# A minibinder against an archaeal AbrB/MazE/SpoVT domain

An arginine, preceded by a lysine and set within a serine-rich loop, marks one side of this binding site. The target is an archaeal AbrB/MazE/SpoVT family DNA-binding domain-containing protein, possibly just one domain of it, and the binder was a helical miniprotein of 92 residues.

Target sequence: MPQLVKGGKHVYGWSKVGQTGTVAVPDEALKDYNLKPPSKVILMTASKRSGGFAITTPSLLRNSKLSVILDKMPRLAEFQLPEGEPVKMATKTYCWVKLNSNKTFNVPLETLNKYGVNAGDQLLLVRGSGLALAFIVKGSLIEEARKHVSLPTFN

Starting binder: MSDKKELEEKAKKLLSELFKQYAEDKKGDGEDDKYFQLLVYILERVFDMEIEGEIDKEEVRSMIKELEKYAKHFDPKIVNFLIRLLEKLLKQ

Backbone model:
């Protein structure tokens, strides 16, 4: 199946948020971000333009400009907060969740709402960089992706 | 190529040391970490632009001005690196 690519971005497809906040990650994205379920991921607020959230890991963040944020949030960085508990720093909300062996993670609906995401929402999965996998809800890429009926939906 | 990666690794280490020193110096006075919040804000916005693959040049210029305004509160090496990083985004 051809993949939508625009401006250096790679679109994997859609992920539909389950009734209890379950979100699937496709194999191609797992490989691209070196995510090896079962594991743990950090969520962070995506940009205002896209809405939604992105997932990353302490390993990916340590190789980025954002590594210093982990020093300010050691309980998040060491996964010592309750799973799914939101922590705010500057403009973004962070949490961590388990990435299960079935390649899904579950976010409490209350926490998902802080990312502008509700149960049943369709999230577009986008790679703009190797630092975080984005799950976006709005913007021009969403409008373009809706025209591509061949894009897969992951559950 | 290798020089670019080496510079980024040095900057990452300097930023990490700055944040540790800033947090240590400001223990018991959380209200003075607004300068730390500026650095976090700048990094969060750069990260957003990298994720989206789109650069908001007016916001980048605003971040440069804000960083210059408060430059005296940071190690000059950190300020110079961040300004150069932001200026590279303007040239894309």
């Amino acid at each position: 199946m051809p993949q939508l690519v625009k401006g250096g971005k790679h679109v994997y497809g859609w992920s539909k948020v389950g009734q209890t906040g379950t979100v699937a990650v496709p194999d191609e994205a797992l490989k691209d971000y070196n995510l090896k379920p079962p594991s743990k991921v950090i969520l962070m607020t995506a940009s205002k333009r896209s809405g939604g959230f992105a997932i990353t890991t302490p390993s990916l963040l340590r190789n980025s400009k954002l590594s210093v944020i982990l020093d300010k949030m050691p309980r998040l960085a060491e996964f010592q907060l309750p799973e799914g508990e939101p922590v705010k720093m500057a403009t973004k909300t962070y949490c961590w969740v388990k990435l299960n062996s079935n390649k899904t993670f579950n976010v409490p609906l209350e926490t998902l709402n802080k990312y502008g995401v509700n149960a049943g929402d369709q999230l577009l999965l986008v790679r703009g960089s190797g630092l975080a996998l984005a799950f976006i809800v709005k913007g021009s890429l969403i409008e373009e992706a809706r025209k591509h009926v061949s894009l897969p939906t992951f559950n | 190529m290798s020089d670019k990666k080496e510079l980024e690794e040095k900057a990452k280490k300097l930023l990490s040391e700055l944040f540790k020193q800033y947090a240590e110096d400001k223990k018991g006075d959380g209200e003075d970490d607004k300068y730390f919040q500026l650095l976090v804000y700048i990094l969060e916005r750069v990260f957003d632009m990298e994720i989206e693959g789109e650069i908001d040049k007016e916001e980048v210029r605003s971040m440069i001005k804000e960083l210059e305004k408060y430059a005296k509160h940071f190690d000059p090496k950190i300020v110079n690196f961040l300004i150069r990083l932001l200026e590279k985004l303007l040239k894309q």

All structures and outcomes here were computed, and none was confirmed by experiment.

In the starting model, the binder's second helix made most of the contacts. Its Phe47 lay against target Met44, Leu66 and Leu131, its Glu44 hydrogen-bonded to target Thr91 and Tyr94, and its Asp48 and Glu50 paired with target Lys92 and Lys65. The following loop reached target Lys9 and Arg49, the arginine noted above.

Every swap was made in the binder. Each trial was built on and compared with the reference, meaning the best design up to that point.

## Trial 1: p.Lys20Pro

With p.Lys20Pro, the binder was predicted to hold the target about as tightly as the reference. Lys20, in the first helix, had no lasting target contact, and proline only grazed target Lys72. Proline usually strains a helix, but no clear cost appeared at this peripheral position. The reference was unchanged.

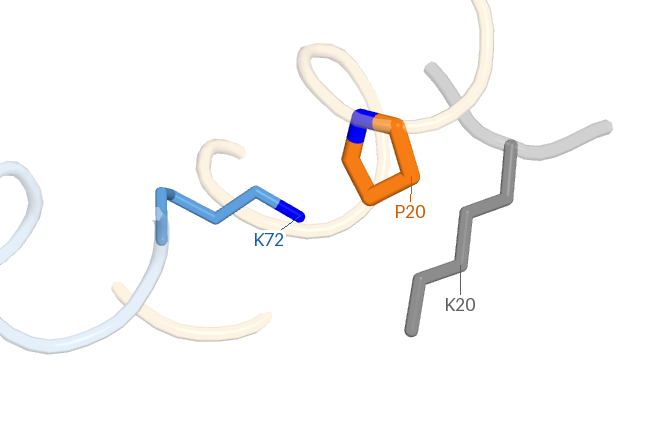
The p.Lys20Pro swap near target Lys72, with the old binder laid onto the new pose, the old side chain gray, the new one orange and target residues blue. Each close-up shows one of several predicted models, with close polar atoms joined by dashes; a bond that most other predictions lack is treated as absent in the text.

## Trial 2: p.Glu44Asp

Put simply, p.Glu44Asp made the binder stick less tightly in the prediction. Glu44 had hydrogen-bonded to target Tyr94 and to the side chain and backbone of Thr91, while resting against Lys92. With aspartate, the binder could not be placed reliably. Aspartate keeps the charge but is one carbon shorter, so reach probably mattered. The swap was dropped.

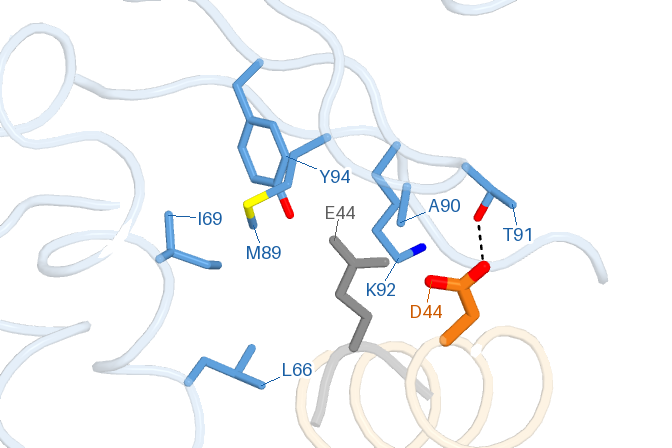
The p.Glu44Asp swap beside target Thr91, Lys92 and Tyr94.

## Trial 3: p.Arg45Asp

Predicted binding improved after p.Arg45Asp. Arg45, in the second helix, had only brushed target Ser47, whereas aspartate formed a salt bridge with target Arg49. Replacing a positive charge with a negative one plausibly suited this basic loop.

Elsewhere, binder Phe19, Tyr22 and Phe47 gained contacts with target Met89, Ala90 and Lys65 respectively, and binder Leu85 left Lys65. This design became the reference.

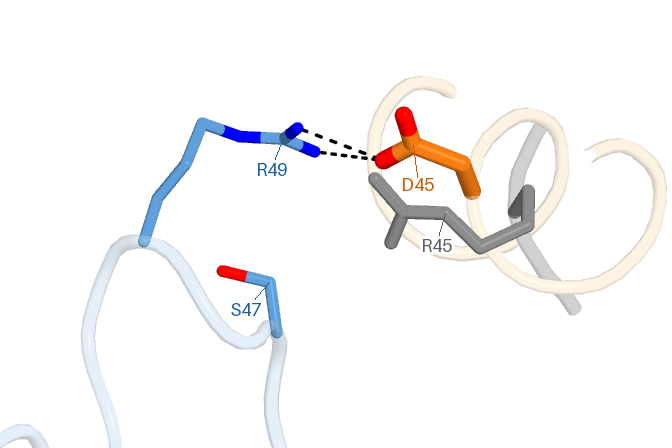
The p.Arg45Asp swap with target Ser47 and Arg49.

## Trial 4: p.Glu44Met and p.Met49Trp

Carrying p.Glu44Met and p.Met49Trp, the binder was predicted to bind far more loosely. Glu44 had hydrogen-bonded to target Thr91, and binder Met49 had rested on target Arg49. The variant had no dependable pose. Methionine cannot reproduce a carboxylate's hydrogen bonds, and tryptophan may have crowded the loop, but the two effects could not be separated. Neither swap was kept.

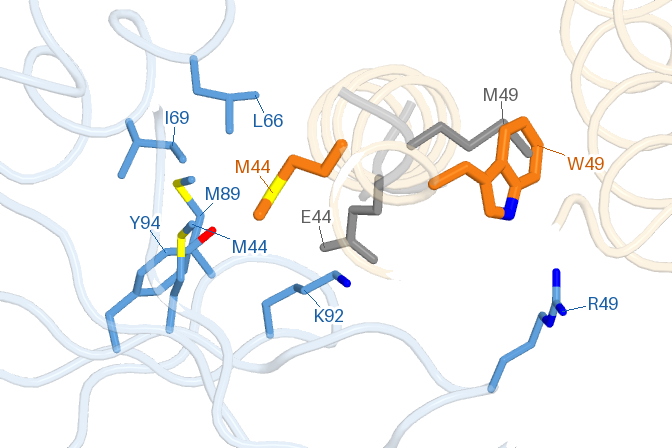
The p.Glu44Met and p.Met49Trp swaps among target residues including Arg49, Lys92 and Tyr94.

## Trial 5: p.Phe19Tyr and p.Asp45Tyr

Together, p.Phe19Tyr and p.Asp45Tyr weakened the binder's modelled grip. Tyr19 kept phenylalanine's contacts with target Val68 and Met89 and added Lys72. Tyr45 made no stable contact, forfeiting the salt bridge to target Arg49.

Binder Glu52 also left Arg49, hydrogen-bonding to target Ser47 and Ser50 instead, and binder Glu8 settled against target Lys65. The lost charge pairing was a likely cost, though this trial did not isolate it. The reference stood.

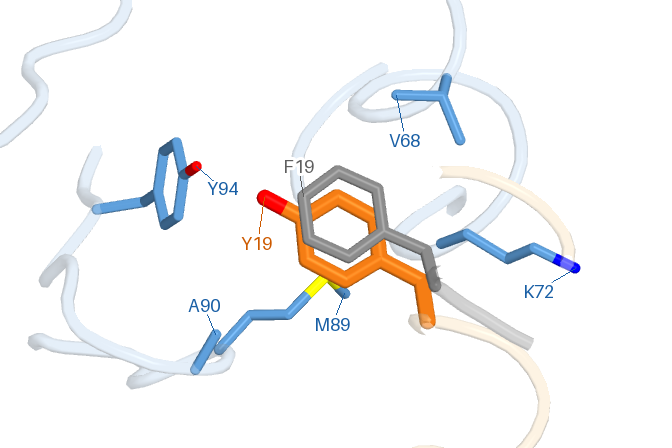
The p.Phe19Tyr swap with target Val68, Lys72 and Met89.

## Trial 6: p.Glu44Gly and p.Glu59Ala

Computed binding deteriorated sharply after p.Glu44Gly and p.Glu59Ala, and no trustworthy complex emerged. Glycine removed the side chain that bonded to target Thr91, and it also tends to destabilize helices. Alanine removed a third-helix acid that had lightly touched target Arg49. Either could have contributed, and both were discarded.

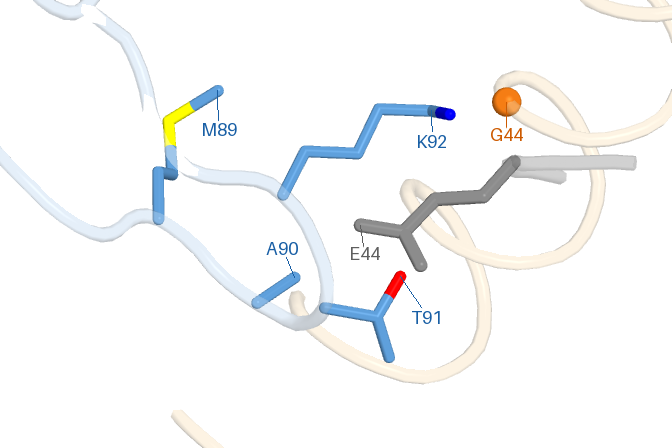
The p.Glu44Gly swap facing target Met89, Ala90, Thr91 and Lys92.

## Trial 7: p.Leu15Asn and p.Glu44Arg

With p.Leu15Asn and p.Glu44Arg, the binder was expected to bind much more weakly. Leu15 had just reached target Val68, and Glu44 had engaged Thr91 and Lys92, but the variant's placement was uncertain. Arginine beside target Lys92 could be repelled, while asparagine could disturb the first helix's hydrophobic packing. The pair was rejected.

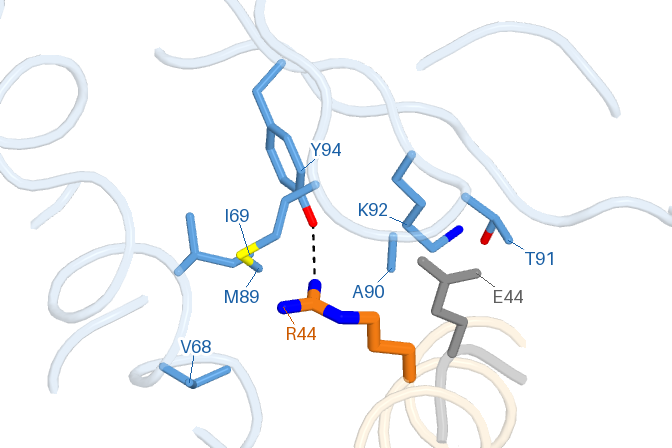
The p.Glu44Arg swap near target Thr91, Lys92 and Tyr94.

## Trial 8: p.Asp45Phe and p.Asp48Glu

The combination of p.Asp45Phe and p.Asp48Glu made the binder stick far less tightly in the model. Asp45 had paired with target Arg49, while Asp48 had paired with Lys92 and lain against Ser47. No credible pose remained. Phenylalanine cannot form a salt bridge, and glutamate's extra length may have misplaced the other charge. Neither swap was tested alone or retained.

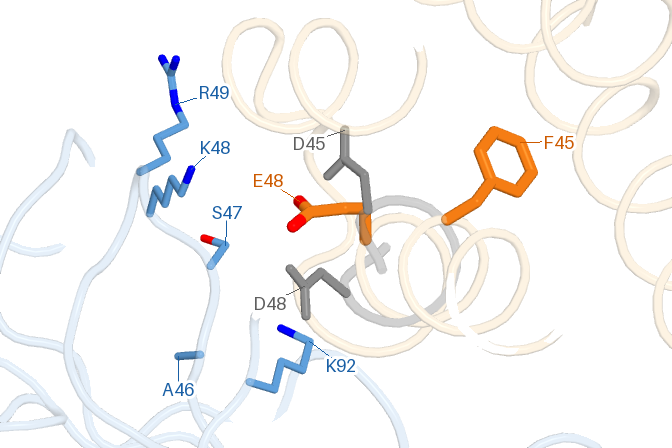
The p.Asp45Phe and p.Asp48Glu swaps with target Ser47, Lys48, Arg49 and Lys92.

## Trial 9: p.Glu59Lys

Predicted binding fell steeply after p.Glu59Lys. Glu59 had made only glancing contact with target Arg49, yet the lysine variant could not be docked with confidence. Charges act beyond direct contact, so losing an acid and adding a base near target Lys48 and Arg49 may explain the size of the effect. Glu59 stayed.

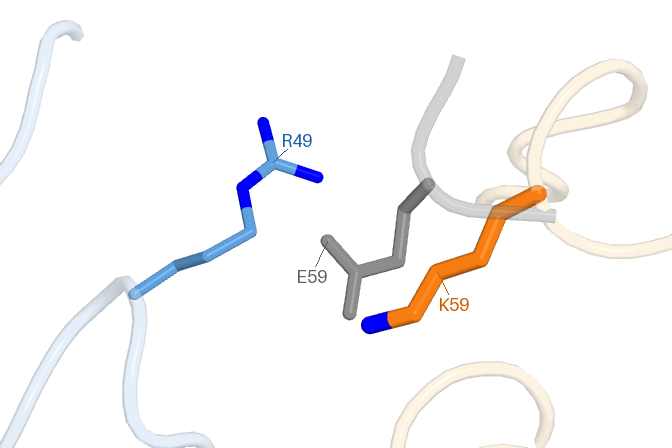
The p.Glu59Lys swap near target Arg49.

## Trial 10: p.Glu8Asp and p.Phe19Tyr

Bearing p.Glu8Asp and p.Phe19Tyr, the binder was predicted to bind more tightly. Glu8 had skimmed target Lys65, whereas Asp8 lay against it and formed a salt bridge. Tyr19 kept the contact with target Met89 and exchanged Val68 for Lys72 and Ala90.

Binder Glu52 moved from target Arg49 to Ser47 and Ser50. Binder Glu44 kept only its side-chain hydrogen bond at Thr91, and binder Lys4 came close to the like-charged Lys65. The new salt bridge and the ring's shifted packing could both have helped. Both swaps entered the reference.

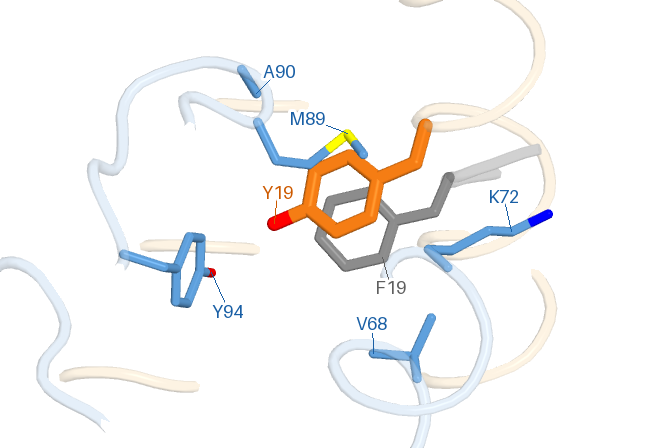
The p.Phe19Tyr swap among target Val68, Lys72, Met89 and Ala90.

## Trial 11: p.Glu44Arg and p.Glu54Ser

In the prediction, p.Glu44Arg with p.Glu54Ser made the binder much less able to stick. Glu44 had contacted target Thr91 and Lys92, and Glu54, in the loop, had formed a salt bridge with target Lys9. The variant found no convincing position. Two acids facing lysines were lost at once, so neither swap could be singled out. The reference was retained.

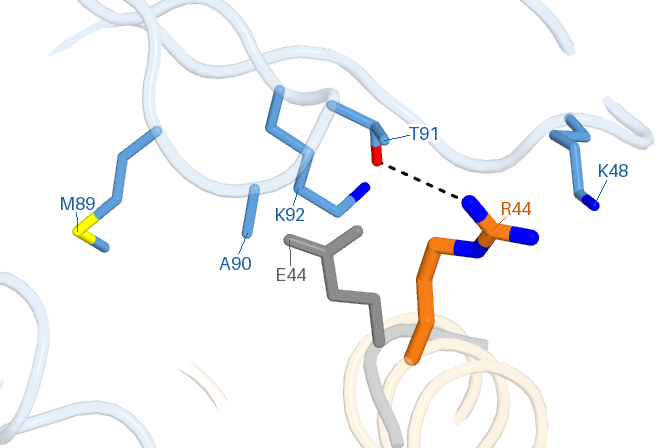
The p.Glu44Arg swap with target Lys48, Thr91 and Lys92.

## Trial 12: p.Asp8Val

Modelled binding deteriorated after p.Asp8Val. Valine still touched target Lys65 but could not form aspartate's salt bridge. Binder Glu52 returned from the serines to target Arg49, and binder Lys4 moved away from Lys65. The result suggested that contact with this lysine was worth more when it included a well-placed charge. Asp8 was kept.

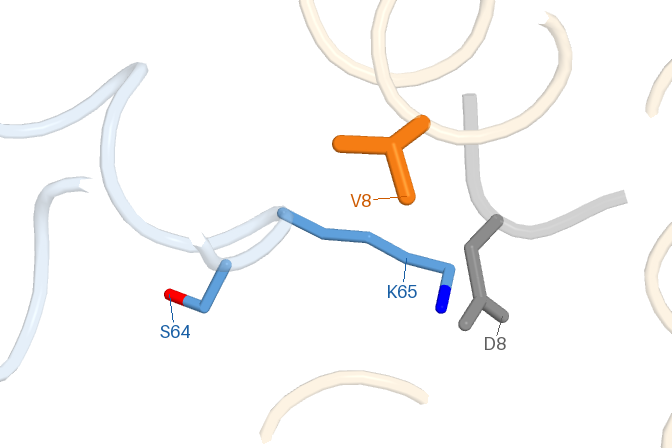
The p.Asp8Val swap beside target Ser64 and Lys65.

## Trial 13: p.Leu7Phe

With p.Leu7Phe, predicted binding matched the reference closely. Neither side chain at this first-helix position made persistent contact with the target. Binder Glu52 again exchanged target Ser47 and Ser50 for Arg49, so that switch did not seem decisive in itself. The swap was not adopted.

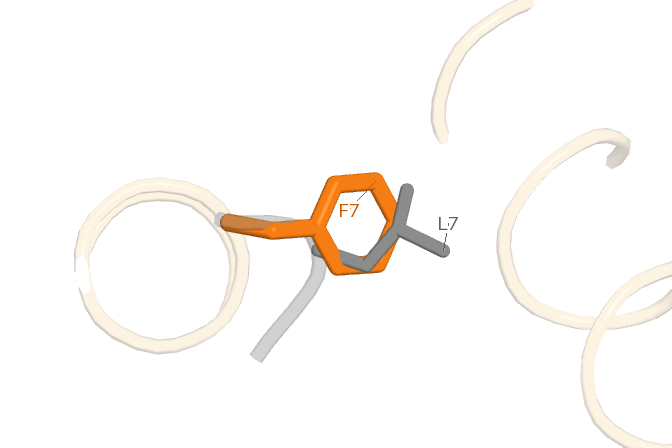
The p.Leu7Phe swap, with no target residue close enough to be drawn.

## Trial 14: p.Gly53Asn

Put simply, p.Gly53Asn tightened the binder's predicted hold. Gly53, in the loop after the second helix, had faintly touched target Gly7, Lys9 and Gly128. Asparagine nestled against Gly128. Binder Tyr41 also gained a hydrogen bond to target Lys48, while binder Glu52 and Asp56 gained contacts with Ser47 and Arg49 respectively.

Asparagine tolerates many of the backbone shapes that glycine adopts, so it may have filled space while preserving the turn. This became the reference.

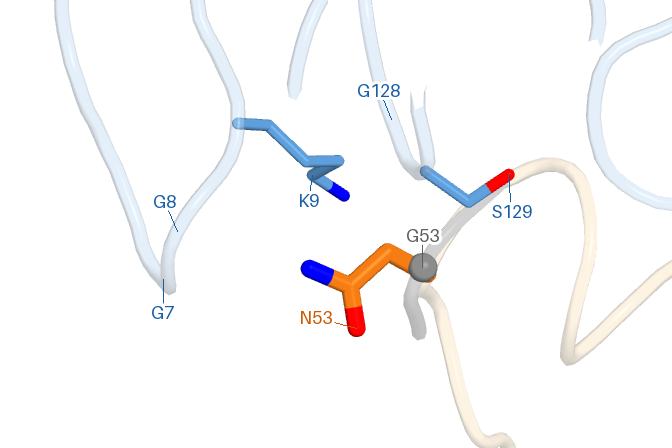
The p.Gly53Asn swap among target Gly7, Gly8, Lys9, Gly128 and Ser129.

## Trial 15: p.Ala11Ser

Computed binding dropped heavily after p.Ala11Ser, and the variant's pose was unreliable. Ala11 had no consistent target contact, so the contacts did not explain the result. Serine favors helices less than alanine does and might have unsettled the first helix. Alanine remained.

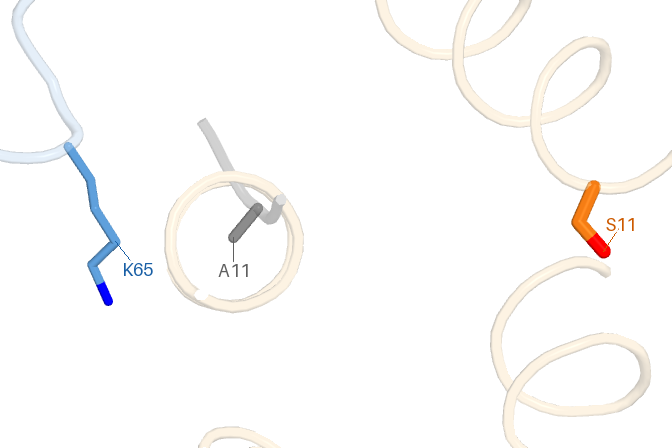
The p.Ala11Ser swap near target Lys65, with the variant laid onto the earlier design's pose.

## Trial 16: p.Ile51Phe

With p.Ile51Phe, the binder was predicted to bind more loosely. Ile51, late in the second helix, had rested on target Leu66 while its backbone hydrogen-bonded to Ser129. Phenylalanine reached target Met44, Ala54, Leu131 and Ala132, but lost Leu66 and the backbone-to-backbone bond with Ser129. The larger ring probably gained its hydrophobic contacts at the expense of backbone alignment. Ile51 was kept.

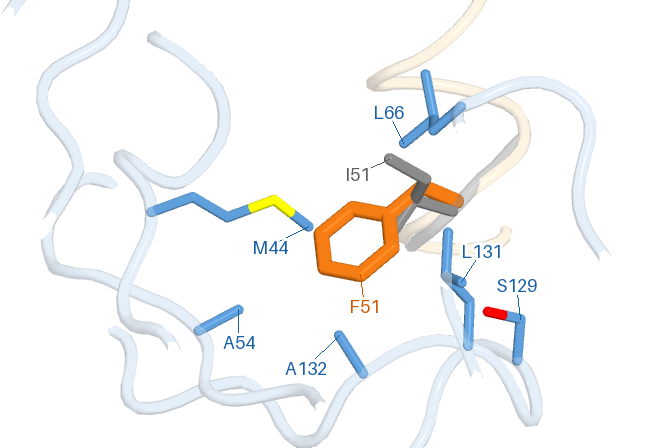
The p.Ile51Phe swap among target Met44, Ala54, Leu66, Ser129, Leu131 and Ala132.

## Trial 17: p.Asp56Ser

The p.Asp56Ser swap made the binder stick less tightly in the model. Asp56, in the loop, had lain against target Arg49, which serine hardly reached. Binder Glu59 also lost its salt bridge with target Lys48. Removing an acid probably weakened the attraction to this basic loop. The swap was set aside.

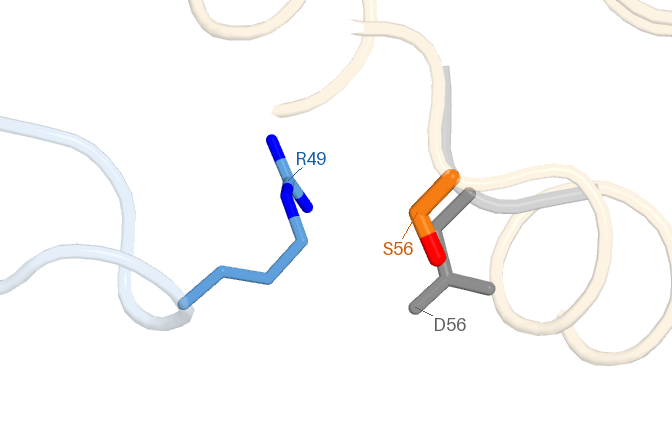
The p.Asp56Ser swap beside target Arg49.

## The resulting design

The best design came from trial 14 and carried p.Glu8Asp, p.Phe19Tyr, p.Arg45Asp and p.Gly53Asn. It was predicted to bind far better than the starting binder, with a confidently modelled interface.

Final binder: MSDKKELDEKAKKLLSELYKQYAEDKKGDGEDDKYFQLLVYILEDVFDMEIENEIDKEEVRSMIKELEKYAKHFDPKIVNFLIRLLEKLLKQ

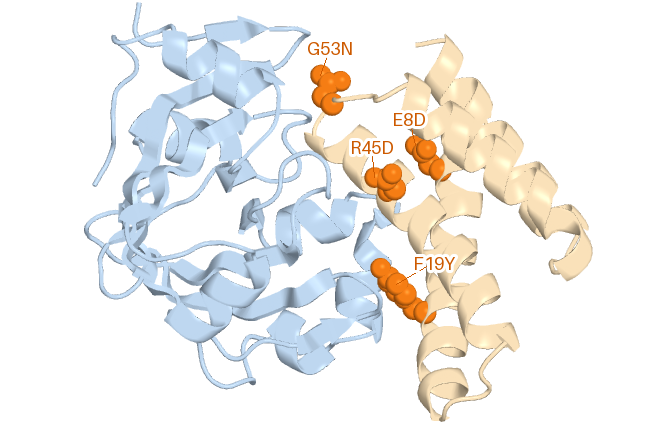
The whole final complex, with the target pale blue, the binder pale orange and the side chains that differ from the start as orange spheres.

## What this target wants from a binder

Above all, the predictions favored well-placed acids. Binder Asp45, Asp56 and Glu59 faced the target's Lys48–Arg49 loop, each supported by a single-swap trial. Binder Asp8 and Glu50 paired with target Lys65, Asp48 with Lys92, and Glu54 with Lys9, although only Asp8 among these was tested alone. Binder position 44 favored glutamate, hydrogen-bonded to target Thr91. Every variant replacing it fared worse, including the lone swap to aspartate.

Between the charges, the models favored a close fit. Binder Tyr19 covered target Val68, Lys72, Met89 and Ala90, though its benefit was never isolated. Binder Phe47 and Ile51 lay on target Leu66, with the Ile51 backbone bonded to Ser129, and Asn53 suited the space beside target Gly128.

The predictions argued against positive charge or lost acids near target Arg49, a shorter side chain at binder position 44, an aromatic ring at 51, and serine at 11.